User: Which surface of the target, a RusA family crossover junction endodeoxyribonuclease from Bacillota, does this nanobody cover?

Target: MIKMVLDIPPSVNHCYVNIAGQRKGRKLTEAAKNWKLLAGYEANQAKRKQGWIYPDKDEKIVLLLWAFWPDRRPRDMNNCHKLLPDALENVLFENDKNVLVRDMDFSFDAKRPRLEIVVARKDEVDVNETQY

Starting nanobody: DVQLVESGGGLVQPGGSLRLSCAASGFTSGRYVLGWFRQAPGKEREFIGGIYRSGSVAYYAVSVKGRFTISRDNSKNTLYLQMNSLRPEDTAVYYCAAADGIPLSSSEEFAYWGQGTLVTVSS

Expert: It covers a face of the target's strands that includes K3, L64, W66, E116 and V118, along with M1, M104 and the C-terminal stretch from D123 onward. All structures and outcomes here are computed predictions about the interface, not measurements. Numbering is sequential along each chain, with no antibody scheme. Each mutant is compared with the template, the best design so far.

User: Binder Y52 in CDR2 rests on target L64, W66 and M104, and binder L104 in CDR3 on target M1, I2, K3 and V118. How would Y52I+L104G fare?

Expert: Likely far worse than the template, with no reliable bound structure. Losing an aromatic ring and a whole leucine side chain probably strips away hydrophobic packing, though their effects cannot be separated.

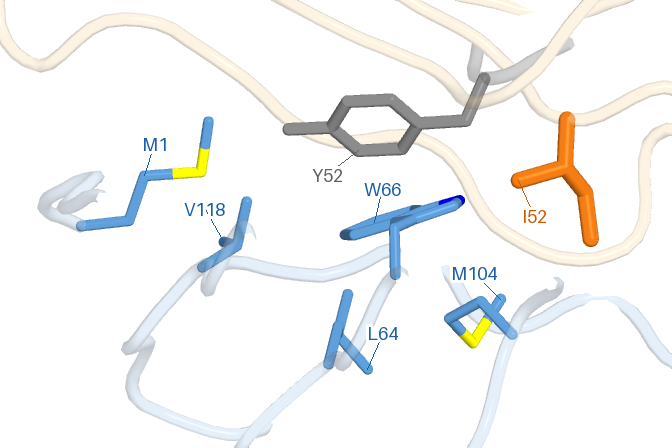
Y52I near target L64, W66 and M104, with the old side chain gray, the new one orange and target residues blue. Dashes in these pictures mark polar contacts in a single prediction; the text follows the consensus of the predictions, so the two can differ.

User: Binder S56 hydrogen-bonds to target R102 and N128, while binder P103 grazes target K3. True or false: S56R+P103K binds less well than the template.

Expert: True, far less well in the prediction, which cannot place the binder with confidence. Arginine may clash with or repel target R102, and losing proline may loosen CDR3.

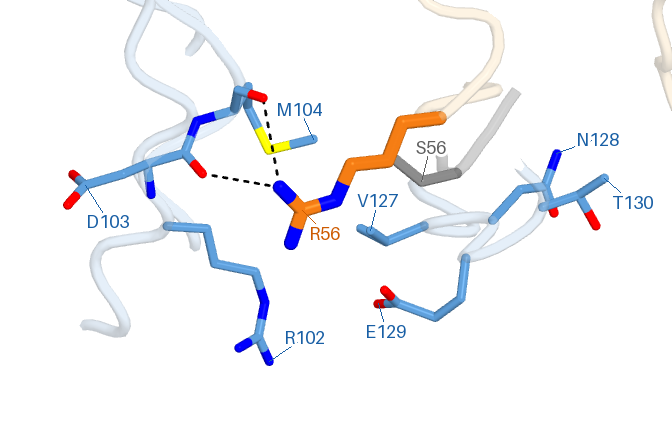
S56R near target R102 and N128.

User: Would S56G alone, removing that serine's hydroxyl, make a stronger or weaker candidate?

Expert: Stronger, the prediction suggests, and it becomes the template. Binder G56 trades the old bonds for a backbone hydrogen bond to target T130. The backbone of binder G55 now bonds to target R102, and binder S54 meets target D105. Glycine's flexibility may let this CDR2 turn settle more comfortably.

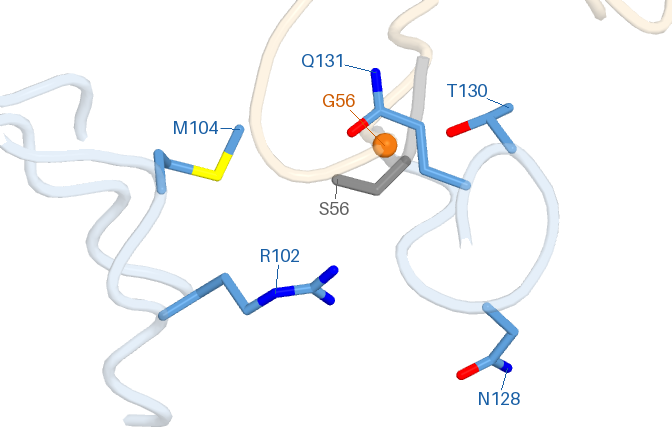
S56G near target R102, N128 and T130.

User: Binder S54 also hydrogen-bonds to target W66, which binder Y52 leans on. With Y52I+S54H, should we expect improvement?

Expert: No, expect a steep decline, with no trustworthy placement. Isoleucine may cover the hydrophobic patch poorly, and histidine may be too large for serine's spot.

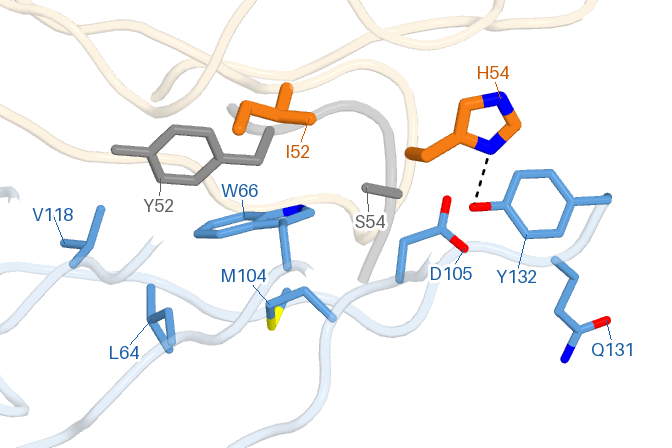
Y52I+S54H near target L64, W66, M104 and D105.

User: Binder G56 bonds to target T130, and binder L104 lies against the target's N-terminus. Is G56P+L104Q a gain or a loss?

Expert: A large predicted loss, leaving the binding arrangement uncertain. Proline could stiffen the turn unfavorably, while glutamine brings a polar amide to a mostly nonpolar site.

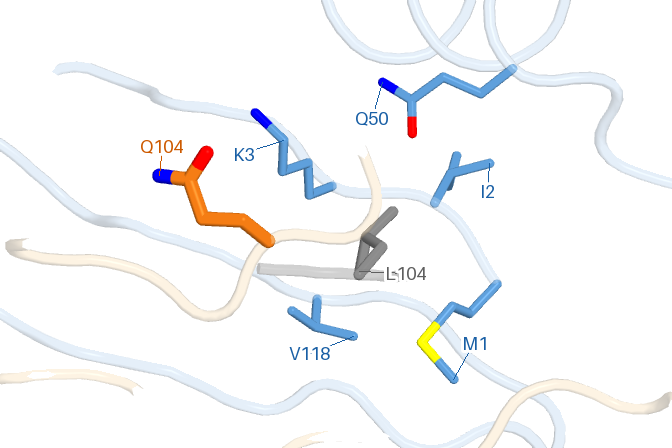
L104Q near target M1, I2, K3 and V118.

User: Binder V57 touches target L64, M104, V125 and V127, and binder Y59 touches target M1. Were the binder to carry V57W+Y59I, how would it fare?

Expert: Likely much worse, and no convincing complex emerges. Tryptophan may overfill valine's space, or isoleucine may fall short of target M1.

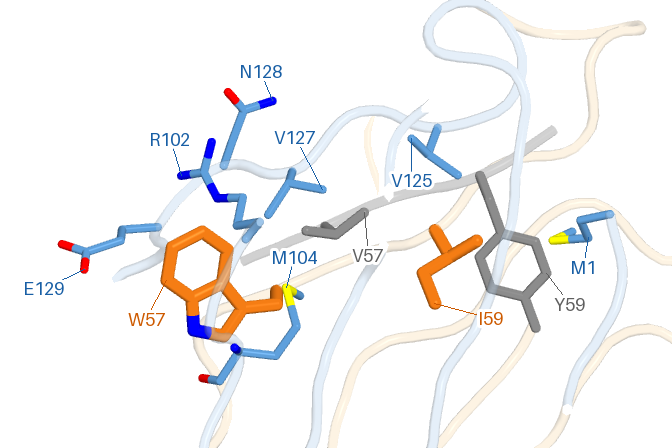
V57W+Y59I near target M1, M104, V125 and V127.

User: Binder S54 contacts target W66 and D105, and binder L104 the patch around target I2. True or false: S54P+L104F weakens binding.

Expert: True, it is predicted to bind far less well, with no dependable contacts to inspect. Proline removes a hydrogen-bonding hydroxyl, and phenylalanine, although hydrophobic, may not fit leucine's niche.

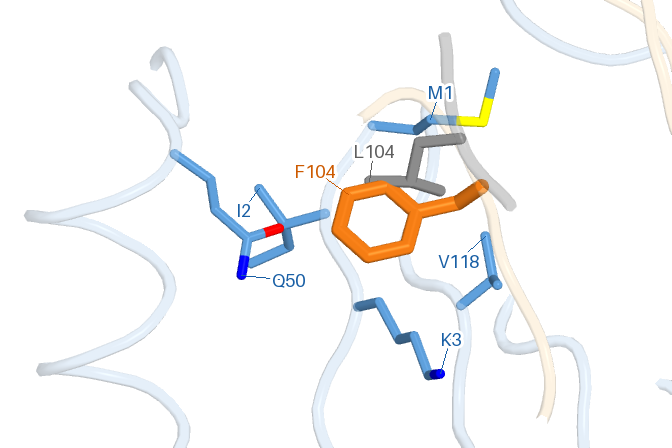
L104F near target M1, I2, K3 and V118.

User: Binder R31 in CDR1 lies against target F68. Binder I102 touches target W66 and E116, and its backbone bonds to target K3. Is R31Q+I102V stronger or weaker?

Expert: Weaker, by the prediction. Binder V102 keeps the same partners, but Q31 only brushes target F68 and its neighbors. Binder V57 exchanges target L64 for R102, binder S54 gains a bond to the target M104 backbone, and binder Y60 loses its backbone bond with target E124. The shorter side chains may cover the aromatic patch less fully.

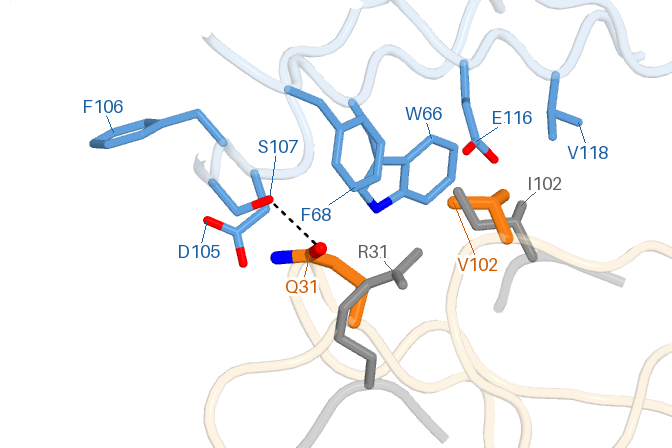
R31Q+I102V near target W66, F68 and E116.

User: Binder G55 bonds through its backbone to target R102, and binder V57 sits among target L64, M104, V125 and V127. Should G55R+V57A improve the binder?

Expert: No, expect no meaningful change, so the template stays. Binder R55 bonds to the target D103 backbone and lies against target M104, V127 and Y132, while binder A57 hardly reaches the surface. Target M104 also gains contact with binder S54 and loses binder Y52. Arginine's added contacts may offset the packing lost with valine.

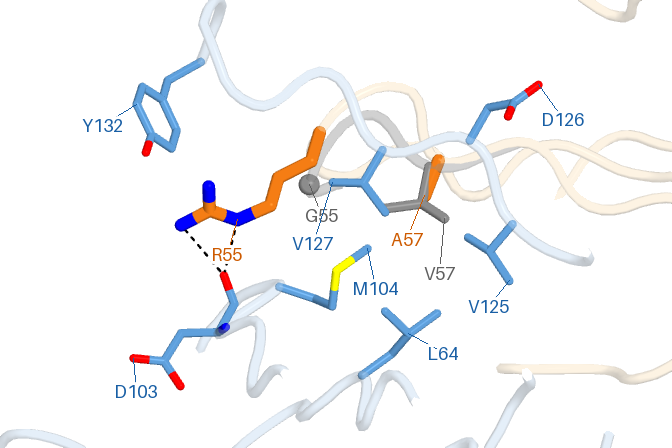
G55R+V57A near target D103, M104, V127 and Y132.

User: Is L104E alone, replacing the leucine against target M1, I2, K3 and V118, a gain or a loss?

Expert: A heavy loss is predicted, with no well-defined bound position. This single replacement shows how sensitive the site is. Burying a carboxylate among nonpolar groups probably costs more than any attraction to target K3 repays.

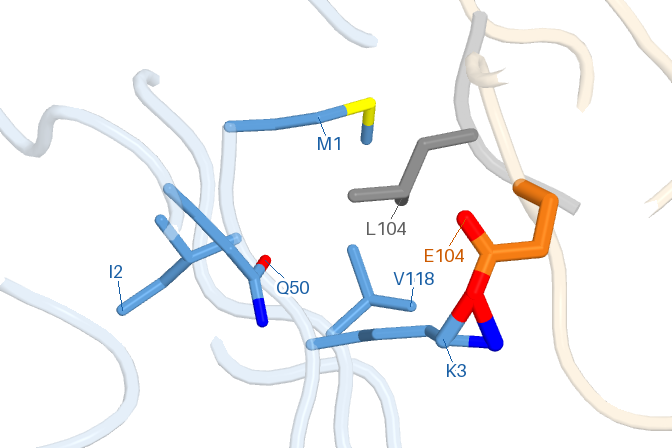
L104E near target M1, I2, K3 and V118.

User: Binder S54 and I102 both contact target W66, and also target D105 and E116 respectively. How would S54N+I102R fare against the template?

Expert: Likely far worse. The complex is too uncertain to show why, but a larger polar group in the turn and a charge replacing isoleucine could each disturb the fit around target W66.

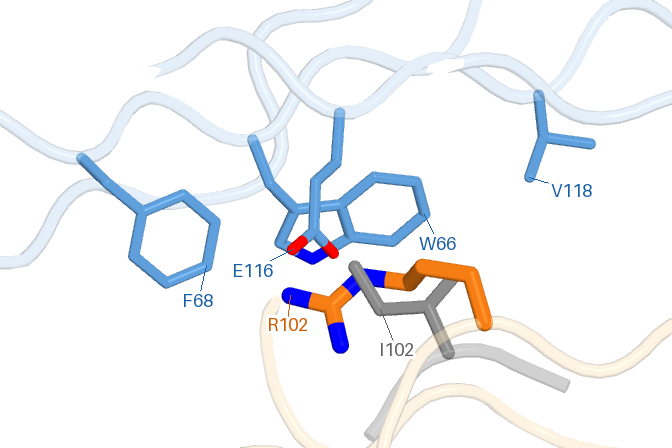
I102R near target W66, F68 and E116.

User: Binder R53 and S105 make no lasting contact with the target. True or false: R53L+S105T binds less well than the template.

Expert: False; it is predicted to bind far better, and becomes the template. Neither new residue touches the target consistently, so contacts do not explain the gain. An effect on the shape of CDR2 or CDR3 is possible, but neither replacement can take the credit alone.

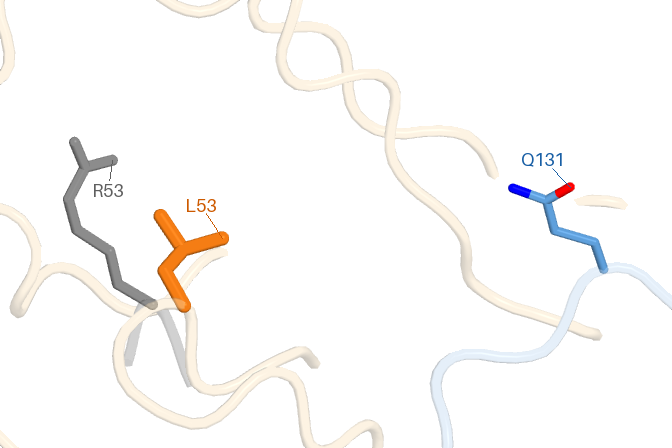
R53L with target Q131.

User: Binder I102 rests on target W66 and E116, and binder L104 on the target's N-terminus and V118. Would I102V+L104K be a stronger or weaker candidate?

Expert: Much weaker in the prediction, without a credible bound arrangement. Lysine is the likelier culprit, since valine keeps its contacts in R31Q+I102V, whereas a charge at binder position 104 fares badly even alone.

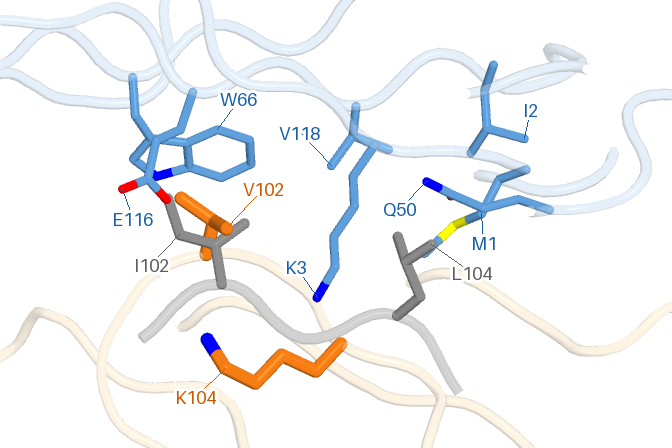
I102V+L104K near target M1, K3, W66 and V118.

User: Binder R31 touches target F68, and binder G55 bonds to target R102. With R31L+G55R, should we expect improvement?

Expert: Yes, improvement is expected, and this becomes the template. Binder L31 has no persistent contact, but neighboring Y32 now settles on target W66 and F68. Binder R55 bonds to the target D103 backbone and lies along target M104. Binder S54 switches its hydrogen bond from target W66 to the M104 backbone, while binder Y60 loses its bond with target E124. The gain may reflect the new aromatic packing, arginine's contacts with binder V57 still present, or both.

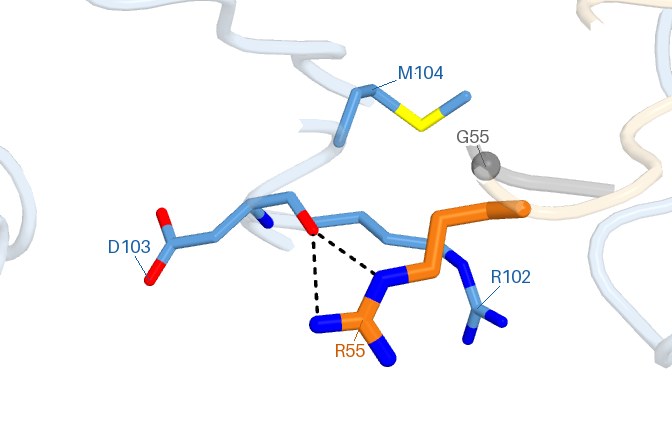
G55R near target R102, D103 and M104.

User: Binder A58 pairs backbones with target D126, and binder I102 now touches target F68 as well as W66 and E116. Is A58L+I102R a gain or a loss?

Expert: A predicted loss. Both keep their backbone bonds, binder L58 adds packing against target D126, and binder R102 forms a salt bridge with target E116. However, that arginine misses target F68, and binder Y32 leaves target W66 and F68. The new charge pair apparently does not repay the lost aromatic coverage.

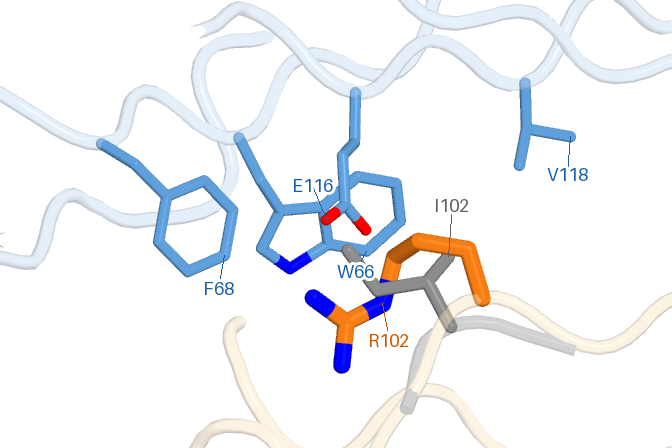
I102R near target W66, F68 and E116.

User: Binder Y52 covers target L64, W66 and M104, and binder I102 target W66, F68 and E116. Were the binder to carry Y52W+I102Y, how would it fare?

Expert: Likely far worse, with its position on the target unresolved. Enlarging both side chains may crowd target W66.

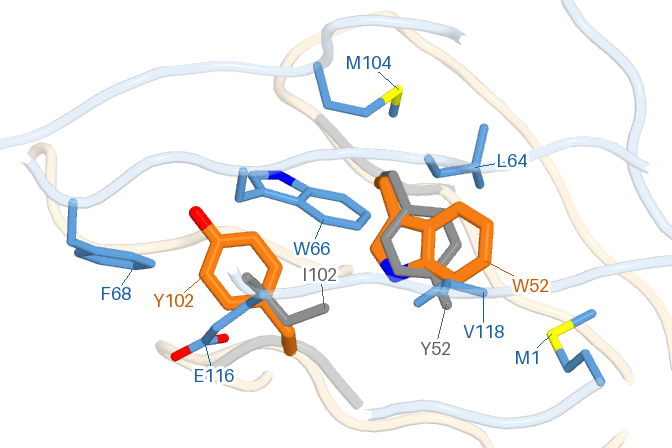
Y52W+I102Y near target L64, W66, F68 and E116.

User: Binder Y32 rests on target W66 and F68, beside the patch under binder Y52. True or false: Y32D+Y52W binds less well than the template.

Expert: True, predicted binding falls sharply. Binder W52 keeps tyrosine's partners and reaches target M1 and V118, but binder D32 has no stable contact, and binder E109 loses its salt bridge with target K3. Aspartate probably suits the aromatic patch poorly, and tryptophan may shift the binder.

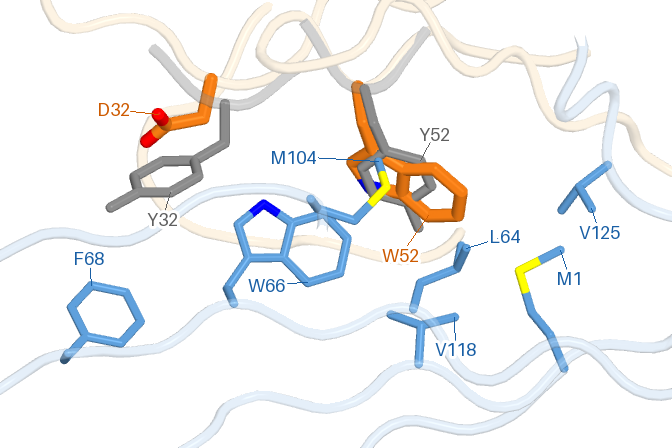
Y32D+Y52W near target M1, W66, F68 and V118.

User: Which design ranks best overall?

Expert: The mutant carrying R31L+R53L+G55R+S56G+S105T, which has a confidently modelled interface and is predicted to bind far better than the start.

Its sequence: DVQLVESGGGLVQPGGSLRLSCAASGFTSGLYVLGWFRQAPGKEREFIGGIYLSRGVAYYAVSVKGRFTISRDNSKNTLYLQMNSLRPEDTAVYYCAAADGIPLTSSEEFAYWGQGTLVTVSS

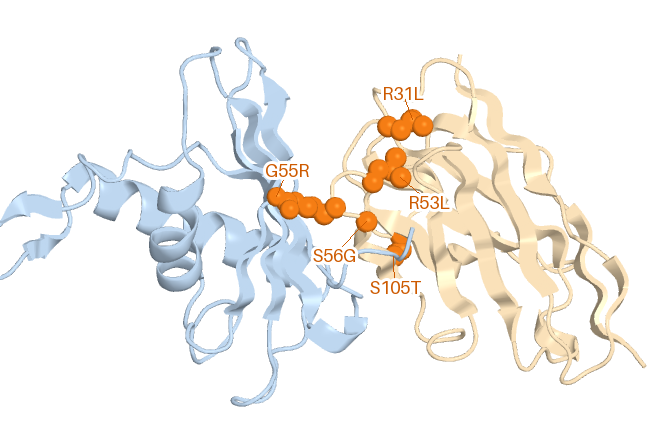
The whole final complex, with the target pale blue, the binder pale orange and side chains that differ from the start as orange spheres.

User: What does this target want from a binder?

Expert: The predictions favor closely fitted hydrophobic coverage. That means binder leucine at 104 against the target's N-terminus and V118, tyrosines at 32 and 52 and isoleucine at 102 around target W66, and valine at 57 against target M104, V125 and V127.

Around that core, they favor a flexible glycine at binder position 56, with a small serine at 54 and a long arginine at 55 bonding to the target's backbone. Binder A58 and K65 hold the backbone at target D126 and D123, and binder E109 pairs with target K3. Binder L53 and T105 are favored together, for reasons the contacts leave open.

They disfavor charge or polarity at binder position 104, charge at 32 or 102, bulkier rings in the core, and proline in the CDR2 turn. Most of those warnings rest on paired replacements, since only the benefit of S56G and the cost of L104E are isolated.